Interviewer: The target is a glycosyltransferase from Sphingomonadales.

Target sequence: MSQPSLYIFCRWPAPGKAKTRLIPRFGEAGAAAIYAKLLQHTIAVARASGLPFELRVTGAEPDVFRSAFGEDLAITDQGDGSLSEKLARVPPPAIVIGSDCPGLTEQHLWAASDTLALEEVVIGPASDGGYYLLGYNSDARFAFEGIAWSTDKVFEQTLGRFTERGMRAGILPELSDVDEPDDLEEWPDFLP

Starting minibinder: MKARVKIKLEPTKNGIIAFITVHVDGREFQLAQLHKDKDEAVAYDEGLEYAEEFLRDYEEARR

Predicted complex (target, then binder):
């Protein structure tokens, strides 16, 4: 089984556009800085994993991300379209992650890669009803169709797409994203 | 190969999620599937079948 490539979906940490529920407590710049720290953490974990990886970006040109997060980064613009269409462009074998989980470690990424040696699919569920990780060995574009993104039904709907195809899904430990100010109580290093 | 299997059924609005935990060789693996009907006995039995398929593939991969 070939080694999956890791894809980090992220946006530019623009004041007023990133982590807007954090703005009342931390201001627009503070909320953006928290997100930038989460993205920096995610990139550091990806480096520690040893997997080949790239960023799939929106909100700024790739060179802006390289200047802020690393000149050596492989980066592709997400392109136009819905989140489903953007995810559909990722070629298998792949591990796709967001950039919102301070608890993500390289052990999660190793577990995903190990799971893909035995299963066609691996999912890392998020406590909000989404997922922080989706990995797959072959075409999974059907799994992005008709998903109610930004709802608490994303994990269930995605799992259903795989189950109705008779595909087993391996499950990683659940993680929480940072979305509300109280979420940072356990993660003080991410404060601005 | 010695394995333990645990199945936890979680009802949802649209069905039942079976979380299947397999302990084998000191390692823990979790699988899941969504059953659109609400028949817990079927969900449990299919979860056991998934665990058995997983264990067969796990044993083959070790060779």
């Amino acid at each position: 089984m070939s080694q999956p490539s890791l894809y980090i979906f992220c946006r530019w940490p623009a004041p007023g556009k990133a982590k807007t529920r954090l703005i009342p407590r931390f201001g627009e710049a503070g909320a953006a800085a928290i997100y930038a720290k989460l993205l920096q953490h995610t990139i550091a974990v990806a480096r520690a994993s040893g997997l080949p990886f790239e960023l799939r970006v929106t909100g700024a040109e790739p060179d802006v991300f390289r200047s802020a997060f690393g000149e050596d980064l492989a980066i592709t613009d997400q392109g136009d379209g819905s989140l489903s269409e953007k995810l559909a462009r990722v070629p298998p074998p792949a591990i796709v992650i967001g950039s919102d989980c301070p608890g993500l470690t390289e052990q999660h990424l190793w577990a995903a890669s190990d799971t893909l040696a035995l299963e066609e699919v691996v999912i890392g569920p998020a406590s909000d009803g989404g997922y922080y990780l989706l990995g797959y060995n072959s075409d999974a574009r059907f799994a992005f169709e008709g998903i109610a993104w930004s709802t608490d039904k994303v994990f269930e709907q995605t799992l259903g797409r795989f189950t109705e195809r008779g595909m087993r899904a391996g499950i990683l430990p659940e993680l929480s994203d940072v979305d509300e100010p109280d979420d940072l109580e356990e993660w003080p290093d991410f404060l601005p | 190969m010695k394995a333990r299997v645990k199945i936890k059924l979680e009802p949802t609005k649209n069905g039942i999620i079976a979380f299947i935990t397999v302990h084998v060789d000191g390692r823990e693996f979790q699988l899941a599937q969504l059953h659109k009907d609400k028949d817990e006995a079927v969900a449990y039995d299919e979860g056991l079948e998934y665990a058995e398929e997983f264990l067969r593939d796990y044993e083959e991969a070790r060779r």

All structures and outcomes here come from computation, not laboratory measurement.

What happens when the first mutant changes binder alanine 32 to tryptophan?

Designer: That is predicted to be strongly deleterious. Ala32, on the binder's third strand, rests against target Leu159 and Ile171 and makes a backbone-to-backbone hydrogen bond with target Ala169. With tryptophan, the complex cannot be modelled reliably. The large ring probably has no room where the two backbones come so close. Alanine stays.

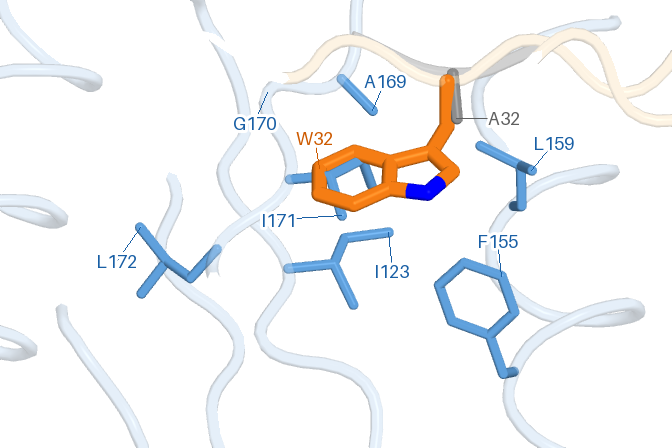
Binder alanine 32 (gray) to tryptophan (orange) is overlaid on the earlier pose, with target residues including Leu159, Ala169 and Ile171 in blue. Only one of the repeated predictions is pictured each time, with dashes for its possible hydrogen bonds; the text follows the consensus of the predictions, so the two can differ.

Interviewer: What about binder leucine 34 to lysine?

Designer: A large predicted loss, so leucine is kept. On the same strand, Leu34 lies against target Glu156, Leu159 and Gly160, with a backbone hydrogen bond to target Thr163. The lysine mutant has no dependable placement on the target. Although Glu156 offers an opposite charge, partly burying a lysine against this helix likely costs more than it returns.

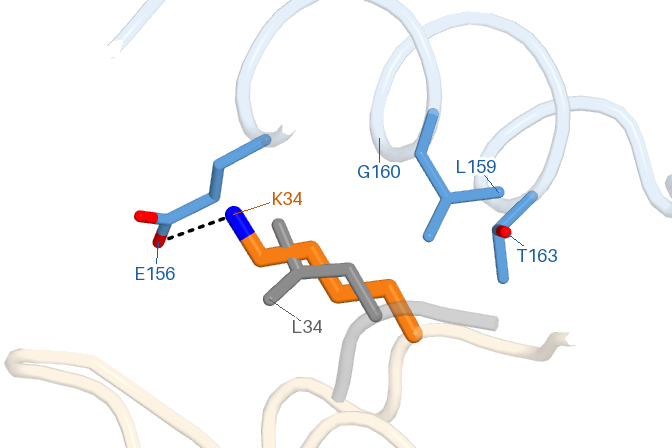
Binder leucine 34 to lysine is shown with target Glu156, Leu159, Gly160 and Thr163.

Interviewer: And binder isoleucine 17 to lysine?

Designer: It is computed to be highly unfavorable and is dropped. Ile17 reaches from the second strand to target Leu159, and with lysine the binding arrangement becomes uncertain. This again suggests that the nonpolar surface around Leu159 is a poor place for a charge.

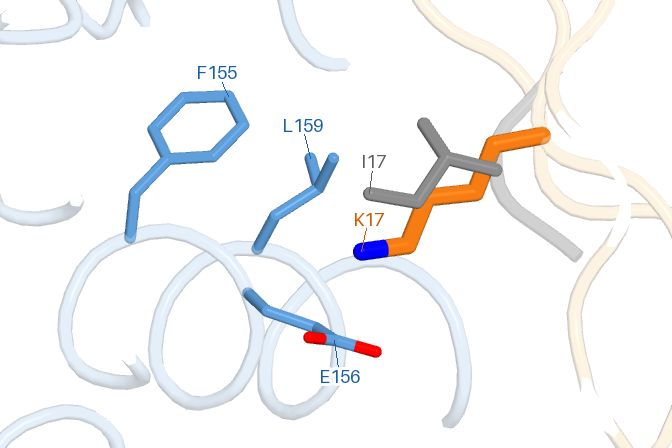
Binder isoleucine 17 to lysine appears beside target Phe155, Glu156 and Leu159.

Interviewer: How does binder glutamine 30 to phenylalanine fare?

Designer: It gives a predicted loss. This third-strand position keeps its backbone hydrogen bond with target Ile171, but the ring does not reproduce glutamine's packing against that residue. Binder Ile17 also loses touch with target Leu159. Greater hydrophobicity seems of little use without a matching shape, and Gln30 remains.

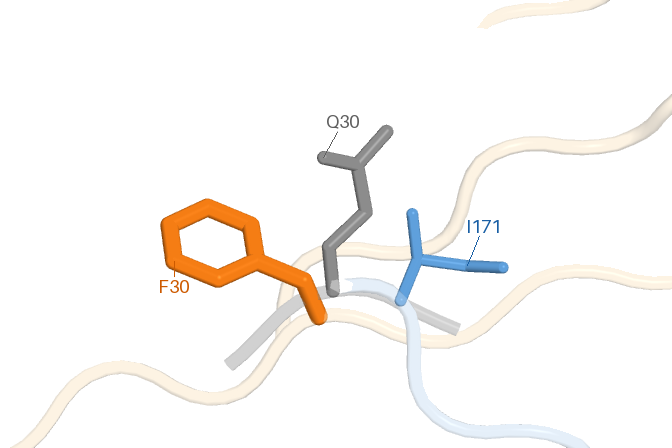
Binder glutamine 30 to phenylalanine is drawn next to target Ile171.

Interviewer: In the binder's helix, what does tyrosine 50 to phenylalanine do?

Designer: The replacement is predicted to be deleterious and is not adopted. Both rings lean on target Arg168, while binder Gln33 loses its contact with target Thr163 in the mutant. Chemically, only a hydroxyl is removed, and the contacts at position 50 do not explain the loss.

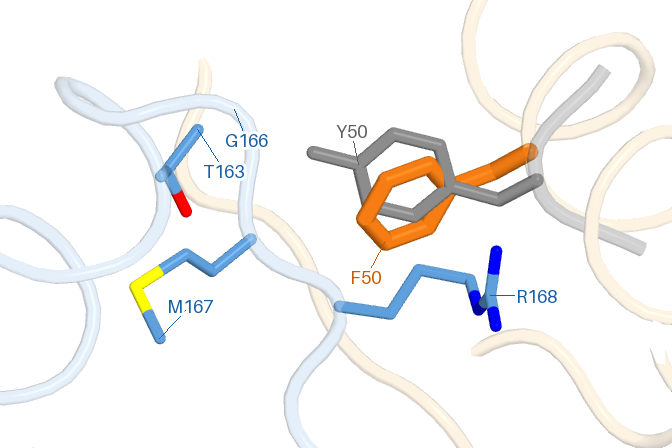
Binder tyrosine 50 to phenylalanine is shown with target Thr163, Gly166, Met167 and Arg168.

Interviewer: What comes of binder threonine 12 to histidine?

Designer: It is computed to be unfavorable, so threonine stays. In its loop, Thr12 both hydrogen-bonds to target Glu156 and nestles against it, whereas histidine keeps only the bond. Binder Lys13 also comes near target Lys153, and binder Gln33 parts from target Thr163. Looser packing and repulsion between the lysines may both contribute.

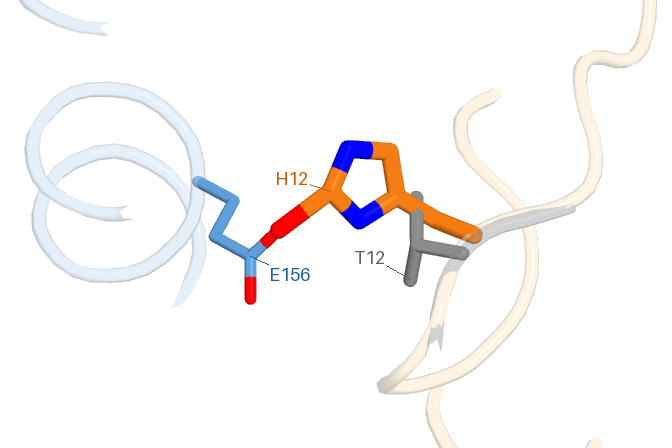
Binder threonine 12 to histidine appears with target Glu156.

Interviewer: And binder phenylalanine 19 to tryptophan?

Designer: That is predicted to be beneficial. From the second strand, Phe19 touches target Phe155, and tryptophan reaches target Ile171 as well. The broader ring spans nonpolar residues on a target helix and strand, which plausibly outweighs a lost contact between binder Ile17 and target Leu159. This mutant becomes the best design so far.

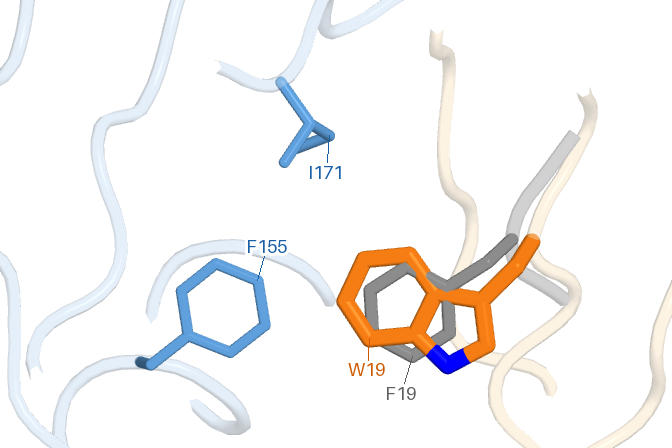
Binder phenylalanine 19 to tryptophan is drawn with target Phe155 and Ile171.

Interviewer: With Trp19 in place, what about binder glutamine 33 to glutamate?

Designer: It is predicted to be neutral. Gln33, on the third strand, sits against target Thr163, while glutamate only grazes that residue and target Leu159. Binder Tyr50 gains a hydrogen bond to target Glu119, and binder Thr12 loses its bond to target Glu156. These shifts may cancel, and the replacement is not carried forward.

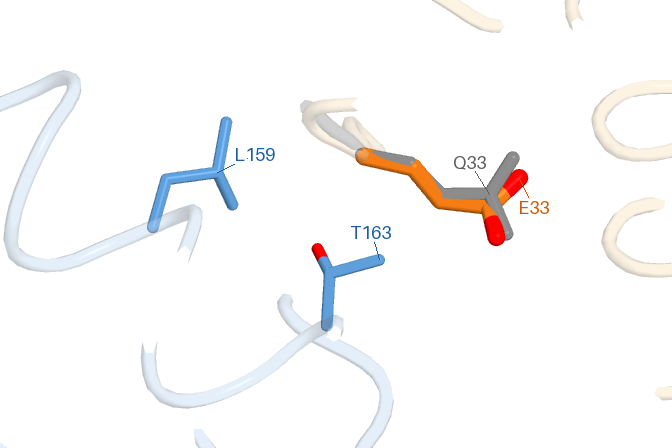
Binder glutamine 33 to glutamate is shown beside target Leu159 and Thr163.

Interviewer: What is the effect of binder glutamate 53 to aspartate?

Designer: Essentially no change is predicted. Glu53, in the helix, lies against target Arg168 and forms a salt bridge with it, but the shorter aspartate hardly reaches it. The bridge appears dispensable, perhaps because binder Asp57 also pairs with that arginine. The best design so far keeps Glu53.

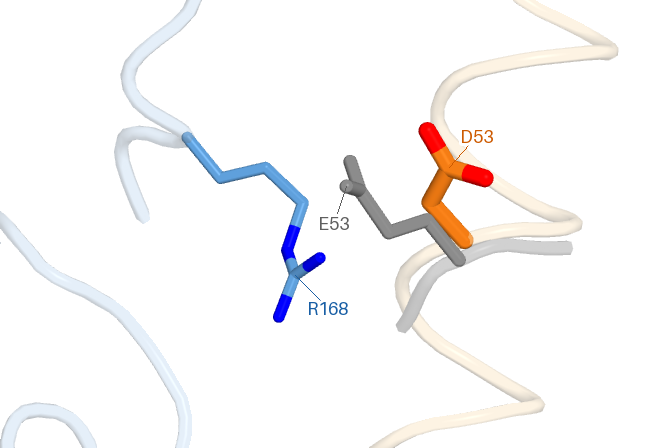
Binder glutamate 53 to aspartate appears next to target Arg168.

Interviewer: How about binder tyrosine 50 to serine?

Designer: A predicted gain. In the best design so far, Tyr50 contacts target Arg168 and hydrogen-bonds to the backbone of target Met167. Serine merely brushes Arg168, so the contacts do not account for the improvement. Since phenylalanine is unfavorable, a small polar group may suit this spot better than a bare ring, though that mutant lacks Trp19. Ser50 is carried forward with Trp19.

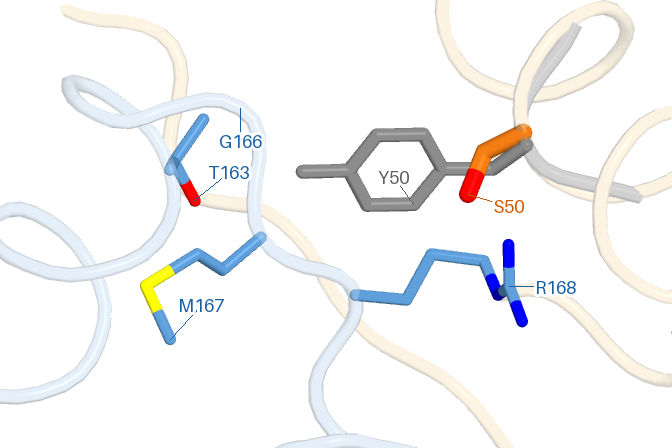
Binder tyrosine 50 to serine is drawn with target Thr163, Gly166, Met167 and Arg168.

Interviewer: Further along the binder's helix, what does aspartate 57 to glycine do?

Designer: It is computed to be unfavorable. The salt bridge from Asp57 to target Arg168 disappears, and glycine makes no lasting contact. Binder Phe54 also comes away from Arg168, while binder Gln33 moves to that arginine from target Thr163. The missing charge pair is a likely cause, and glycine may loosen the helix too. Asp57 is retained.

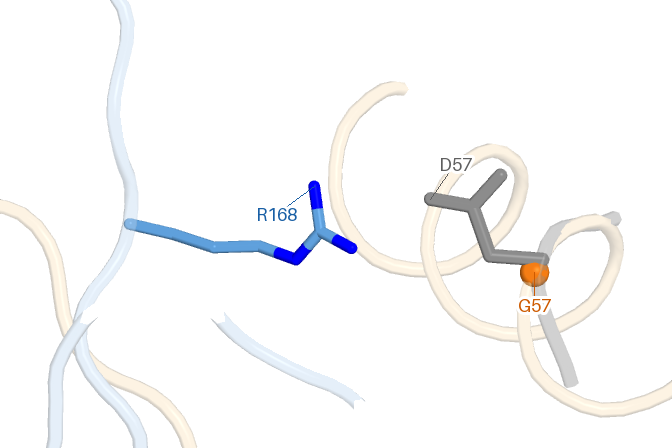
Binder aspartate 57 to glycine is shown with target Arg168.

Interviewer: Now that the binder has Ser50, how does glutamine 33 to glutamate fare?

Designer: Again it is predicted to be neutral, and glutamine stays. The side chain trades target Thr163 for target Arg168. Binder Thr12 and Asn14 let go of target Glu156, with Asn14 bonding to target Glu164 instead. Meanwhile, binder Trp19 meets target Leu159, and binder Arg27 forms a salt bridge with target Asp114. The rearrangement seems to give up about as much as it adds.

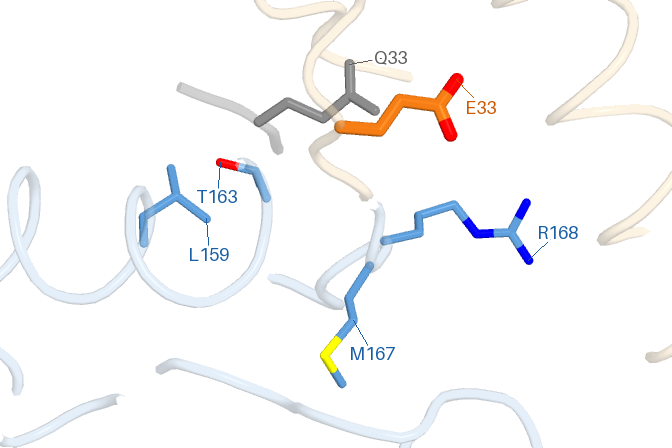
Binder glutamine 33 to glutamate appears among target Leu159, Thr163, Met167 and Arg168.

Interviewer: What about binder alanine 32 to glutamine?

Designer: The predicted loss is large, so Ala32 remains. Glutamine preserves the contacts with target Leu159 and Ile171 and the backbone bond to target Ala169. Elsewhere, binder Thr12 and Asn14 leave target Glu156, while binder Asn14, Arg27 and Leu34 gain contacts with target Glu164, Asp114 and Thr163, respectively. Much of that also happens in the preceding neutral mutant, so it hardly explains the loss. Taken with tryptophan, the result suggests that position 32 has room only for something small.

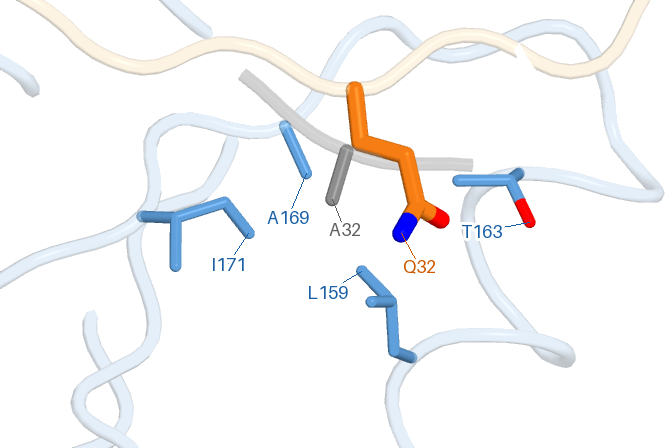
Binder alanine 32 to glutamine is drawn with target Leu159, Thr163, Ala169 and Ile171.

Interviewer: And binder asparagine 14 to glutamate?

Designer: This one is computed to be favorable. The loop residue exchanges a hydrogen bond to target Glu156 for packing against it. Two acidic side chains would ordinarily repel, so that contact is no clear explanation. Nearby target Lys153 might offset the charge, but no salt bridge to it is predicted. Glu14 joins Trp19 and Ser50 in the best design so far.

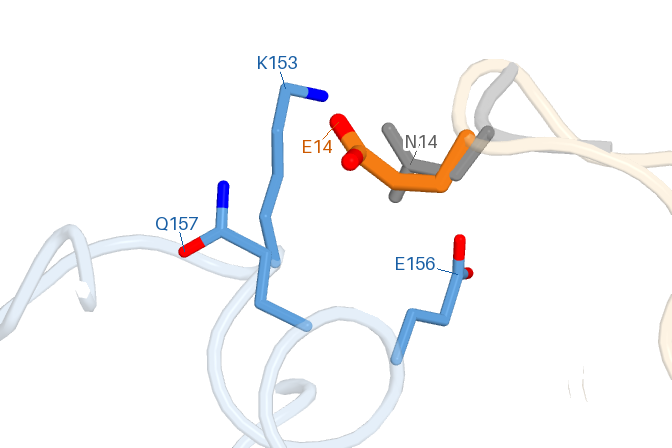
Binder asparagine 14 to glutamate is shown beside target Lys153, Glu156 and Gln157.

Interviewer: On that background, what happens with binder glutamate 53 to aspartate?

Designer: The prediction is neutral, as before. Shortening the side chain breaks its salt bridge with target Arg168 and leaves only a glancing contact. This supports the idea that binder Asp57 is the arginine's more important partner. Glu53 is left in place.

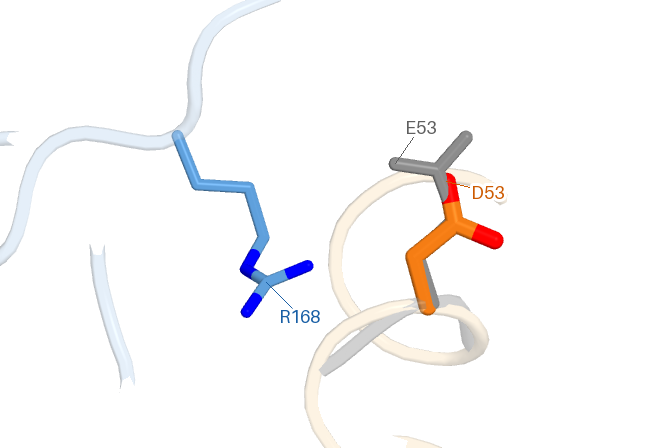
Binder glutamate 53 to aspartate is drawn near target Arg168.

Interviewer: What does binder tryptophan 19 to phenylalanine do?

Designer: It is predicted to be deleterious. Tryptophan covers target Phe155 and Ile171, whereas phenylalanine here holds no consistent contact. Binder Ile17 separates from target Glu156, binder Gln33 leaves target Thr163, and the charge of binder Glu14 sits close to that of Glu156. The larger ring seems to help seat the surrounding interface, and Trp19 stays.

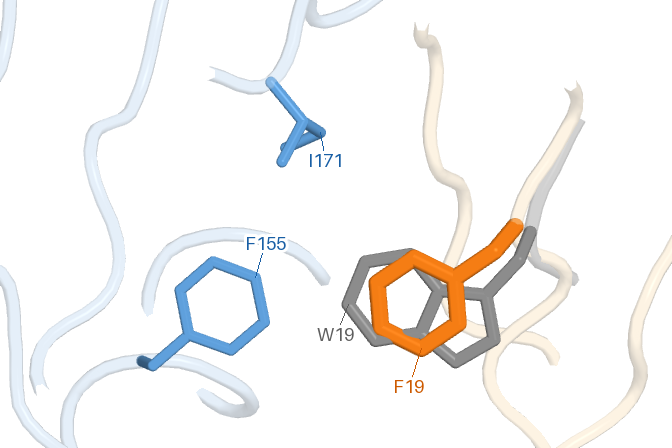
Binder tryptophan 19 to phenylalanine appears with target Phe155 and Ile171.

Interviewer: Which design is best overall?

Designer: The one combining asparagine 14 to glutamate, phenylalanine 19 to tryptophan and tyrosine 50 to serine. It shows a large predicted gain over the start, and its interface is modelled with confidence.

Final sequence: MKARVKIKLEPTKEGIIAWITVHVDGREFQLAQLHKDKDEAVAYDEGLESAEEFLRDYEEARR

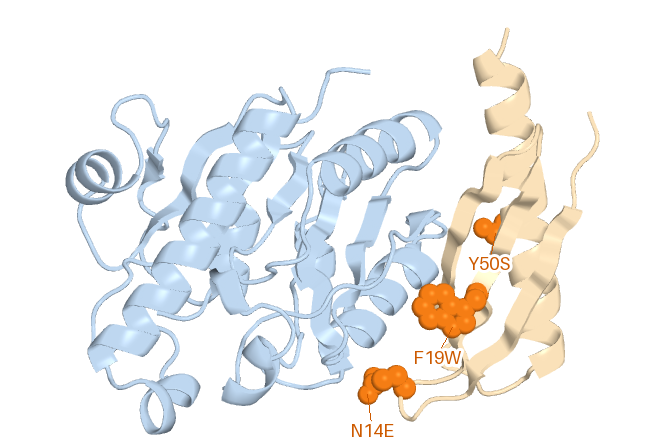
The whole final complex shows the target in pale blue and the binder in pale orange, with side chains that differ from the start as orange spheres.

Interviewer: What does this target want from a binder?

Designer: The predictions favor a strand that pairs with the backbone of target Ala169 and Ile171 through binder positions 32 and 30, with a small alanine at 32 and glutamine rather than phenylalanine at 30. Around target Phe155, Leu159 and Ile171, they favor nonpolar binder side chains: a broad tryptophan at 19, leucine at 34 and isoleucine at 17.

Near target Glu156, the preferred binder loop has threonine at 12 and glutamate at 14. Facing target Arg168, the binder's helix does best with aspartate at 57 and serine at 50, while either acidic residue serves at 53. The reasons for the preferences at 14 and 50 remain uncertain.

Above all, the predictions argue against bulk at binder position 32 and lysine at 17 or 34. Less strongly, they disfavor histidine at 12, glycine at 57 and phenylalanine at 19, 30 or 50.